Scientist: The target is phosphopantetheine adenylyltransferase from Gammaproteobacteria: MSEAKHVRAAYTGTFDPITNGHADVIRRAAGMFSELIVAVASNSSKKSIFDHAERVELAQLALADVDNVTVMSAQGLIVDFARKHGVAVLVRGVRGVGDYEYEKQMAVMNRHLAPEIETVLLAPSPEYAHISSTLVREIAFLDGRITGLVPEVVAKRLHEKTSG

The starting minibinder is: MKYPIVVIILYHSKERGEAIAEHIIERMKDYNVVIYLIEDDDIEIEFLDDGSIYLNKDGKRKLLFSKKTRGKHVINLKKVVN

Here is the predicted structure of the unmutated complex.
């Protein structure tokens, strides 16, 4: 009963970098819940263009205009993070066929570990559905135009990294 | 622009899932929001490149959402699959 009045959610990801697809889903989630924590995972198994501190900073700058969003570093299992921070809902974005299957499997595992935490999936706006960090990194690596794919602060930092 | 915001709640507890849906609707009452409540058992959801969403259950495929879908606030998918 009292939990229904105030619901804290978390959106987790590596954000290397945060994209306009991420930002779109996060802004929608921020409208849906009392509070939203954006949890930047410290572990990355991919070629990282930004270190962890940079990924946290860029997400903070990109989302600075959203009053009820807090960006934090996160390590370990997301359900442990959720319990520590009073998170009742885990939010993920889904863009295509494979995303739902993966997120469902993660939701089942998370439920096994923390049955009190529920999972919510959001689809991005159609105009952002094809944007991914991997695509952004590839385009930036080839000196391609990234305008419109990422927040402006991210585009600026990517150019600084790849130009110099 | 008039695309509904699609929310999928993969719930373990029906009570919590419904409470989350009501929380979202209250906060998003000025938006066109469609919420699908899904217990995680044997329901599969397909997201197509054109934005269409299909439900798959027991080998049956049913169109759940397209860009022409009018907004409904909450749909429990156990009641939708025939």

Colleague: All structures here are modelled, so every binding effect is a prediction rather than a measurement.

Scientist: What does the first step, p.Ile9His + p.His23Val in the binder, do to affinity?

Colleague: It sharply reduces predicted affinity. Originally, Ile9 rests against target Val120, and His23 against target Val7 and Phe33. The variant cannot be placed reliably, so neither replacement can be singled out. The starting design remains the template.

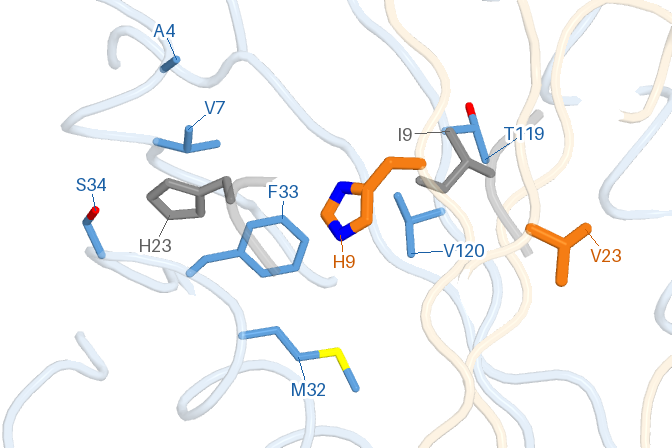
Replacements p.Ile9His + p.His23Val are overlaid on the template's pose near target Val120, Val7 and Phe33, with old side chains gray, new ones orange and target residues blue. Throughout, dashed lines are the polar contacts of just the one model drawn; a bond that most other predictions lack is treated as absent in the text.

Scientist: Is p.Ala19Phe an upgrade or a downgrade?

Colleague: A sideways move in predicted binding. Ala19, in the binder's first helix, has no steady target contact. Phenylalanine reaches target Val7 without evident benefit and is not kept.

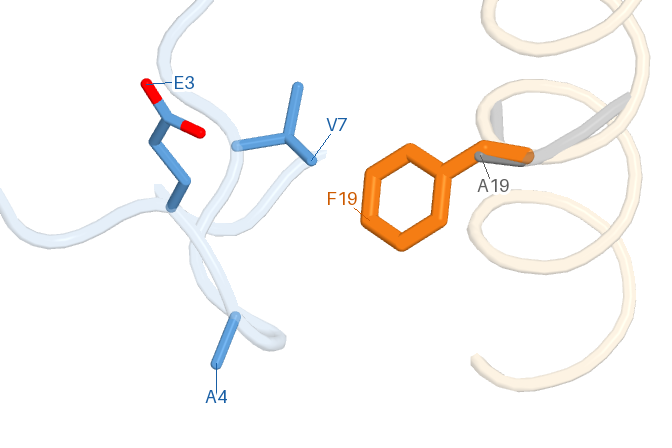
Replacement p.Ala19Phe is shown near target Ala4 and Val7.

Scientist: Is p.Ile20Gly likely to hurt the interaction?

Colleague: Yes, it is predicted to, so Ile20 stays. Glycine loses the contacts with target Val89 and Glu118, and binder residues 12 and 13 lose their hydrogen bonds to that glutamate. New bonds elsewhere apparently cannot compensate, and glycine may also loosen the helix.

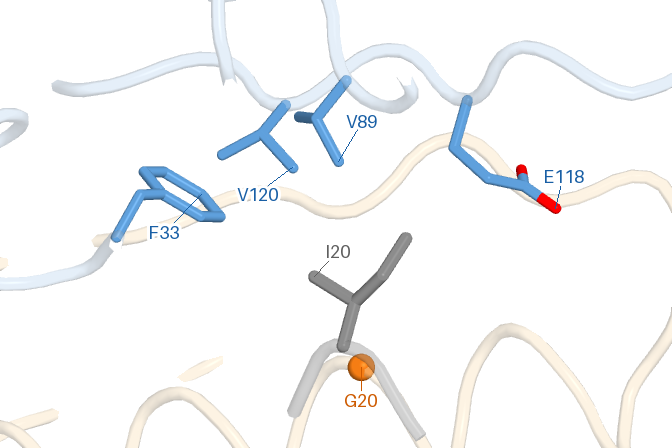
Replacement p.Ile20Gly is shown with target Val89, Glu118 and Val120.

Scientist: Where does p.Leu10Phe + p.Ile43Val belong: stronger binder, weaker binder or no change?

Colleague: Essentially no predicted change, so the template stands. On the binder's first strand, Phe10 trades leucine's packing against target Tyr100, Thr119 and Leu121 for Lys104 and Ala107. Both positions keep their backbone hydrogen bonds, which may explain the tolerance.

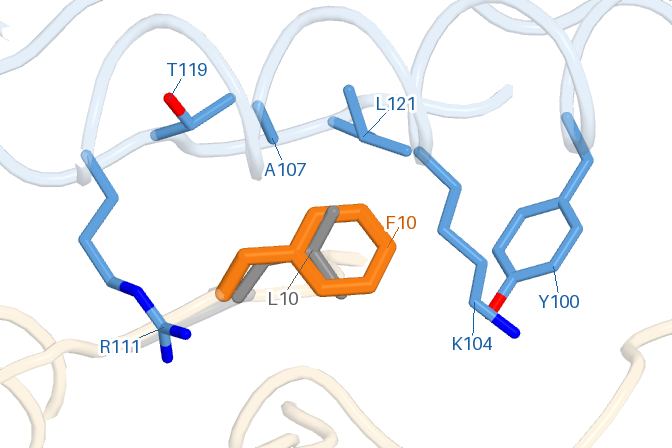
Replacement p.Leu10Phe is shown among target Tyr100, Lys104, Ala107 and Leu121.

Scientist: How does p.Ile9Gln + p.Phe47Thr affect affinity?

Colleague: Computed affinity falls steeply, and neither is kept. Gln9 only grazes target Val120. On the binder's third strand, Thr47 gives up phenylalanine's packing against target Val94, Gly96 and Tyr100 and its backbone bond to Val97. Making two hydrophobic contacts polar at once probably accounts for the drop.

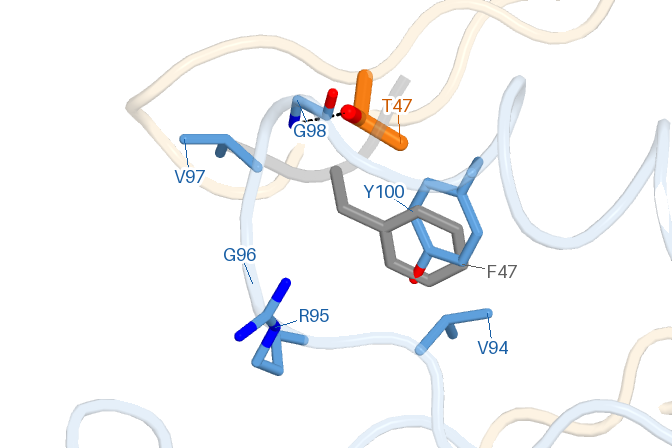
Replacement p.Phe47Thr is shown beside target Val94, Val97 and Tyr100.

Scientist: Upgrade or downgrade for p.Ser13Glu + p.Phe47Leu?

Colleague: Neither, by prediction, so the template holds. Glu13 keeps serine's backbone bond to target Glu118. Leu47 only brushes target Val97 and Ala123, but binder Ile38 now meets target Tyr100, perhaps offsetting the lost ring.

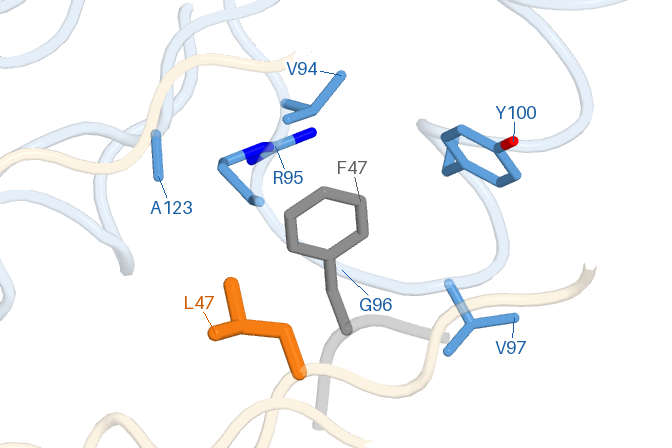
Replacement p.Phe47Leu is shown with target Val97, Tyr100 and Ala123.

Scientist: Would p.Ile8Val + p.Ile43Val harm binding?

Colleague: No, modelled binding stays about the same, and neither carries forward. The shorter Val8 loses packing against target Leu121 but preserves their backbone pairing, which may matter more. Val43 retains the backbone bond to target Lys104.

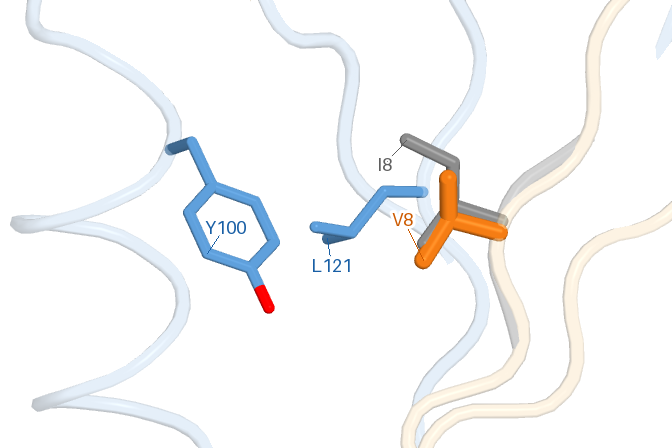
Replacement p.Ile8Val is shown near target Tyr100 and Leu121.

Scientist: Is binding stronger, weaker or unchanged with p.His12Asn + p.Glu22Asn?

Colleague: Stronger in the prediction, and this becomes the template. In a binder loop, Asn12 keeps histidine's contacts with target Arg111, Pro115 and Glu118 and adds hydrogen bonds to the backbone of target Pro115 and Ile117. Its compact amide seems to suit that loop. Position 22 has no steady target contact before or after, so Asn12 is the likelier cause, though this step does not isolate it.

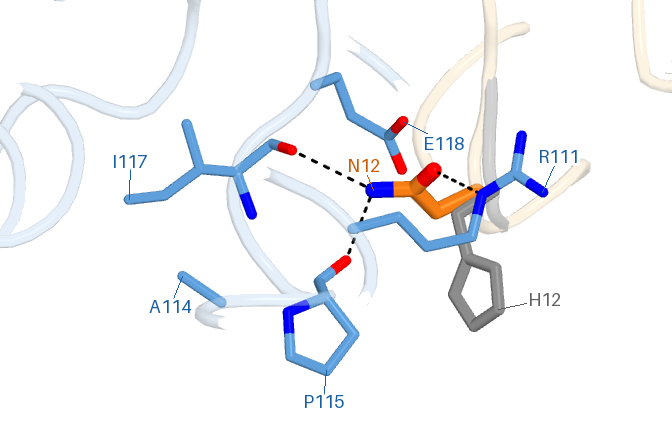
Replacement p.His12Asn is shown with target Arg111, Pro115, Ile117 and Glu118.

Scientist: What happens to affinity with p.Ile9His + p.Ile45Tyr?

Colleague: It is expected to fall, so both are dropped. His9 still meets target Val120 and adds a hydrogen bond to Glu118, while Tyr45, like isoleucine, lies against target Tyr100. However, binder Leu10 loses packing with target Thr119 and Leu121, and binder Phe47 with target Val94, suggesting a disturbed fit nearby.

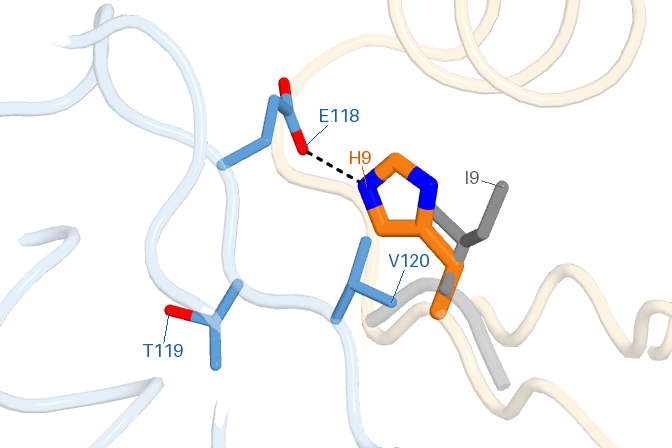
Replacement p.Ile9His is shown beside target Glu118, Thr119 and Val120.

Scientist: Does p.Val6Pro count as an upgrade or a downgrade?

Colleague: A predicted upgrade, and it joins the template. Val6, on the first strand, touches target Ala123 and pairs with its backbone, whereas proline only skims target Leu122. These contacts do not explain the gain. Proline might stiffen the binder in a useful shape, but that is conjecture.

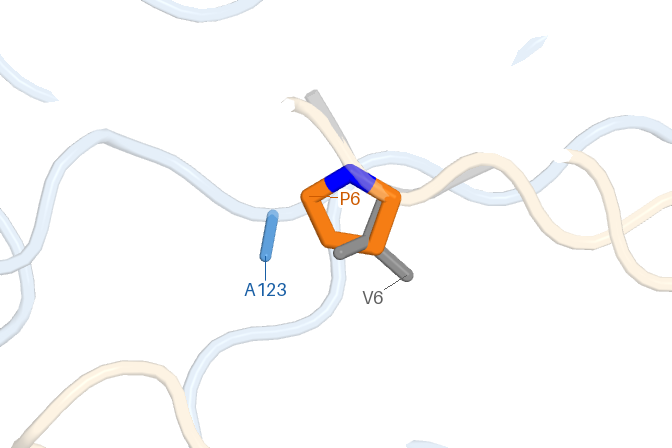
Replacement p.Val6Pro is shown next to target Ala123.

Scientist: Is the interaction likely to suffer from p.Asn12Thr + p.Phe47Ile?

Colleague: No, it is predicted to stay about level, leaving the template as it is. Thr12 exchanges the bonds to the backbone of target Pro115 and Ile117 for bonds to Arg111 and Glu118. Ile47 packs less widely than phenylalanine but still meets target Val94 and pairs with the backbone of Gly96 and Val97.

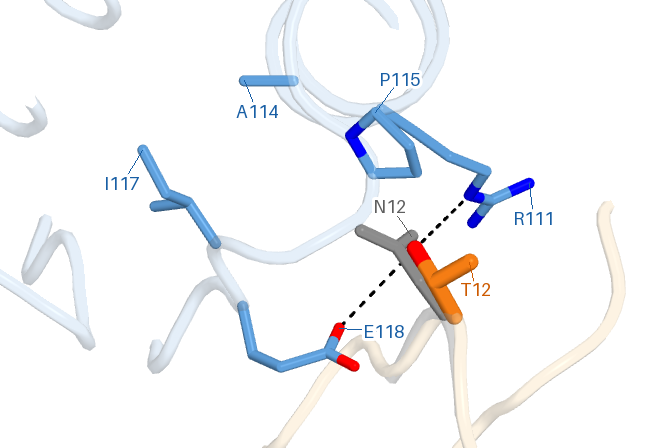
Replacement p.Asn12Thr is shown with target Arg111, Pro115 and Glu118.

Scientist: How would you sort p.Ile8Phe + p.Asp40Val: stronger, weaker or no change?

Colleague: Weaker, as modelled, so neither stays. Phe8 keeps the backbone bond to target Leu121 but loses the packing. Asp40 only grazes target Lys104, while valine reaches Ala107, Val108 and Arg111. Binder Ile43 switches its backbone bond from target Lys104 to Tyr100, hinting that the new contacts come with a costly rearrangement.

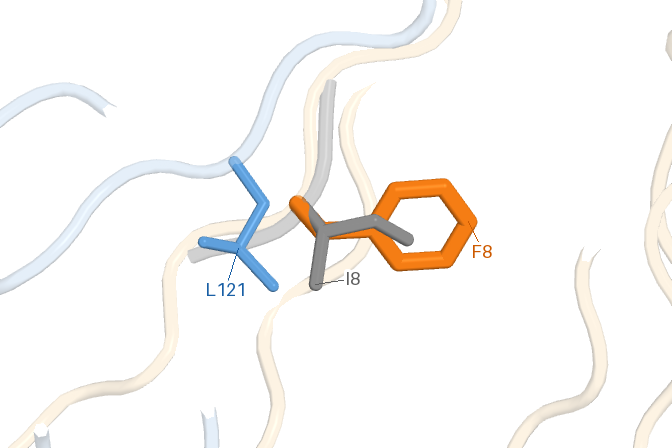
Replacement p.Ile8Phe is shown beside target Leu121.

Scientist: What does p.Ile8Glu + p.Asp41Glu do to affinity?

Colleague: It greatly reduces predicted affinity, and both are discarded. Glu8 stays paired with the backbone of target Leu121, but now packs against and hydrogen-bonds to target Tyr100, which loses contact with binder Ile45 and Phe47. Binder residues 41 and 43 also lose their bonds to target Lys104. A charge may be disrupting this hydrophobic cluster, though Glu41 could contribute.

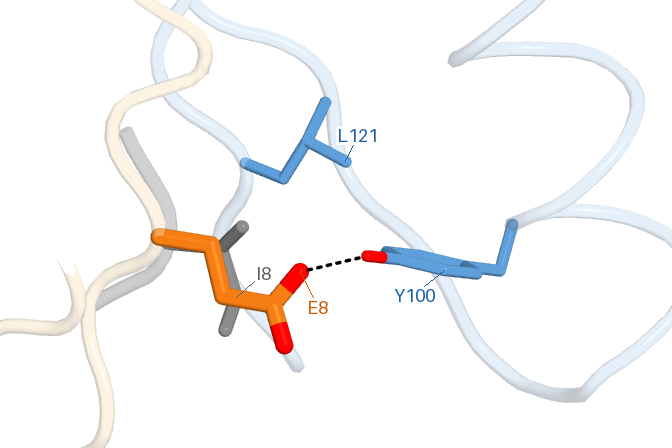
Replacement p.Ile8Glu is shown with target Tyr100 and Leu121.

Scientist: Is p.Asp41Leu + p.Phe47Gly a move up or down?

Colleague: Down in computed binding, so the template is unchanged. Leu41 keeps the loop's backbone bond and adds packing against target Lys104, Val108 and Arg111. Gly47 abandons target Val94, Gly96, Tyr100 and Ala123, and binder Asn12 loses its bond to target Ile117. Those losses plausibly outweigh the gain.

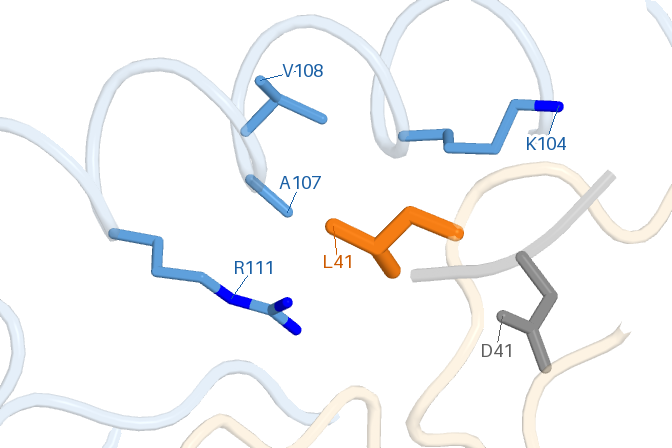
Replacement p.Asp41Leu is shown near target Lys104, Val108 and Arg111.

Scientist: Should I expect p.Glu39Gln + p.Lys72Arg to hurt?

Colleague: No, the pair is predicted to help, and both enter the template. Neither loop position 39 nor strand position 72 steadily touches the target before or after, so contacts offer no explanation. An indirect effect on charge or folding is possible.

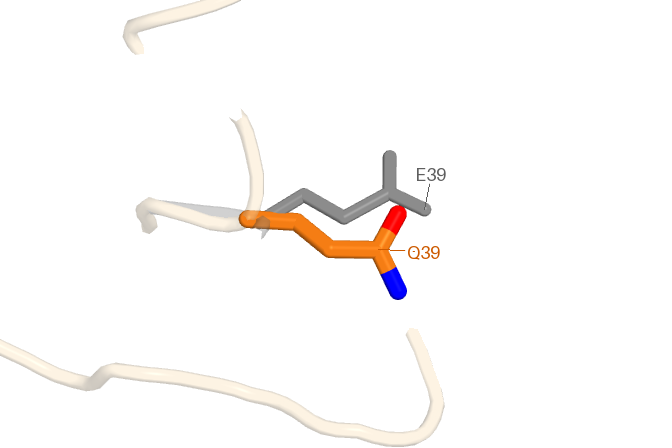
Replacement p.Glu39Gln is shown with no target residue close enough to draw.

Scientist: Which design is best overall?

Colleague: The one carrying p.Val6Pro + p.His12Asn + p.Glu22Asn + p.Glu39Gln + p.Lys72Arg, predicted to bind far better than the start: MKYPIPVIILYNSKERGEAIANHIIERMKDYNVVIYLIQDDDIEIEFLDDGSIYLNKDGKRKLLFSKKTRGRHVINLKKVVN

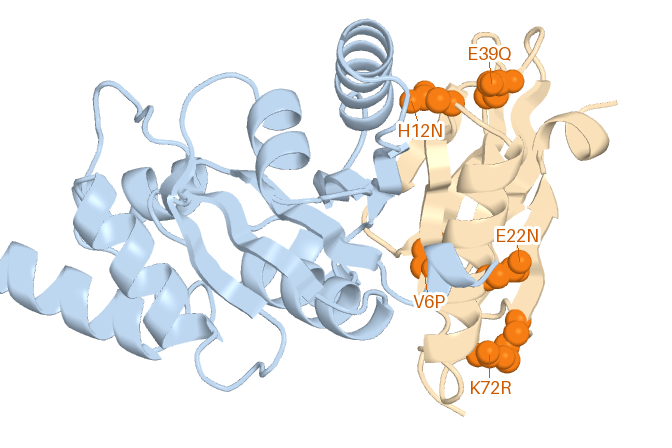
The final complex is shown with the target pale blue, the binder pale orange and the changed side chains as orange spheres.

Scientist: What does this target want from a binder?

Colleague: The predictions favor a strand whose residues 8 and 10 pair with the backbone of target Leu121 and Thr119, surrounded by hydrophobic side chains: binder Ile9 on target Val120, Ile20 on target Val89, and Ile45 and Phe47 around target Tyr100. Leucine or isoleucine at binder position 47 appears tolerable. Position 12 seems to suit a small hydrogen-bonding residue such as asparagine or threonine, and position 6 prefers proline to valine. The binder's helix also supplies an Arg16 salt bridge to target Glu118 and covers target Met32 and Phe33 with Ile24 and Arg27, though no step tests those residues.

The predictions argue against glycine at binder position 20. From paired replacements only, they also discourage polar residues at 9, phenylalanine or glutamate at 8, and glycine or threonine at 47. Extra contacts at the edge seem to be worth less than keeping this central packing intact.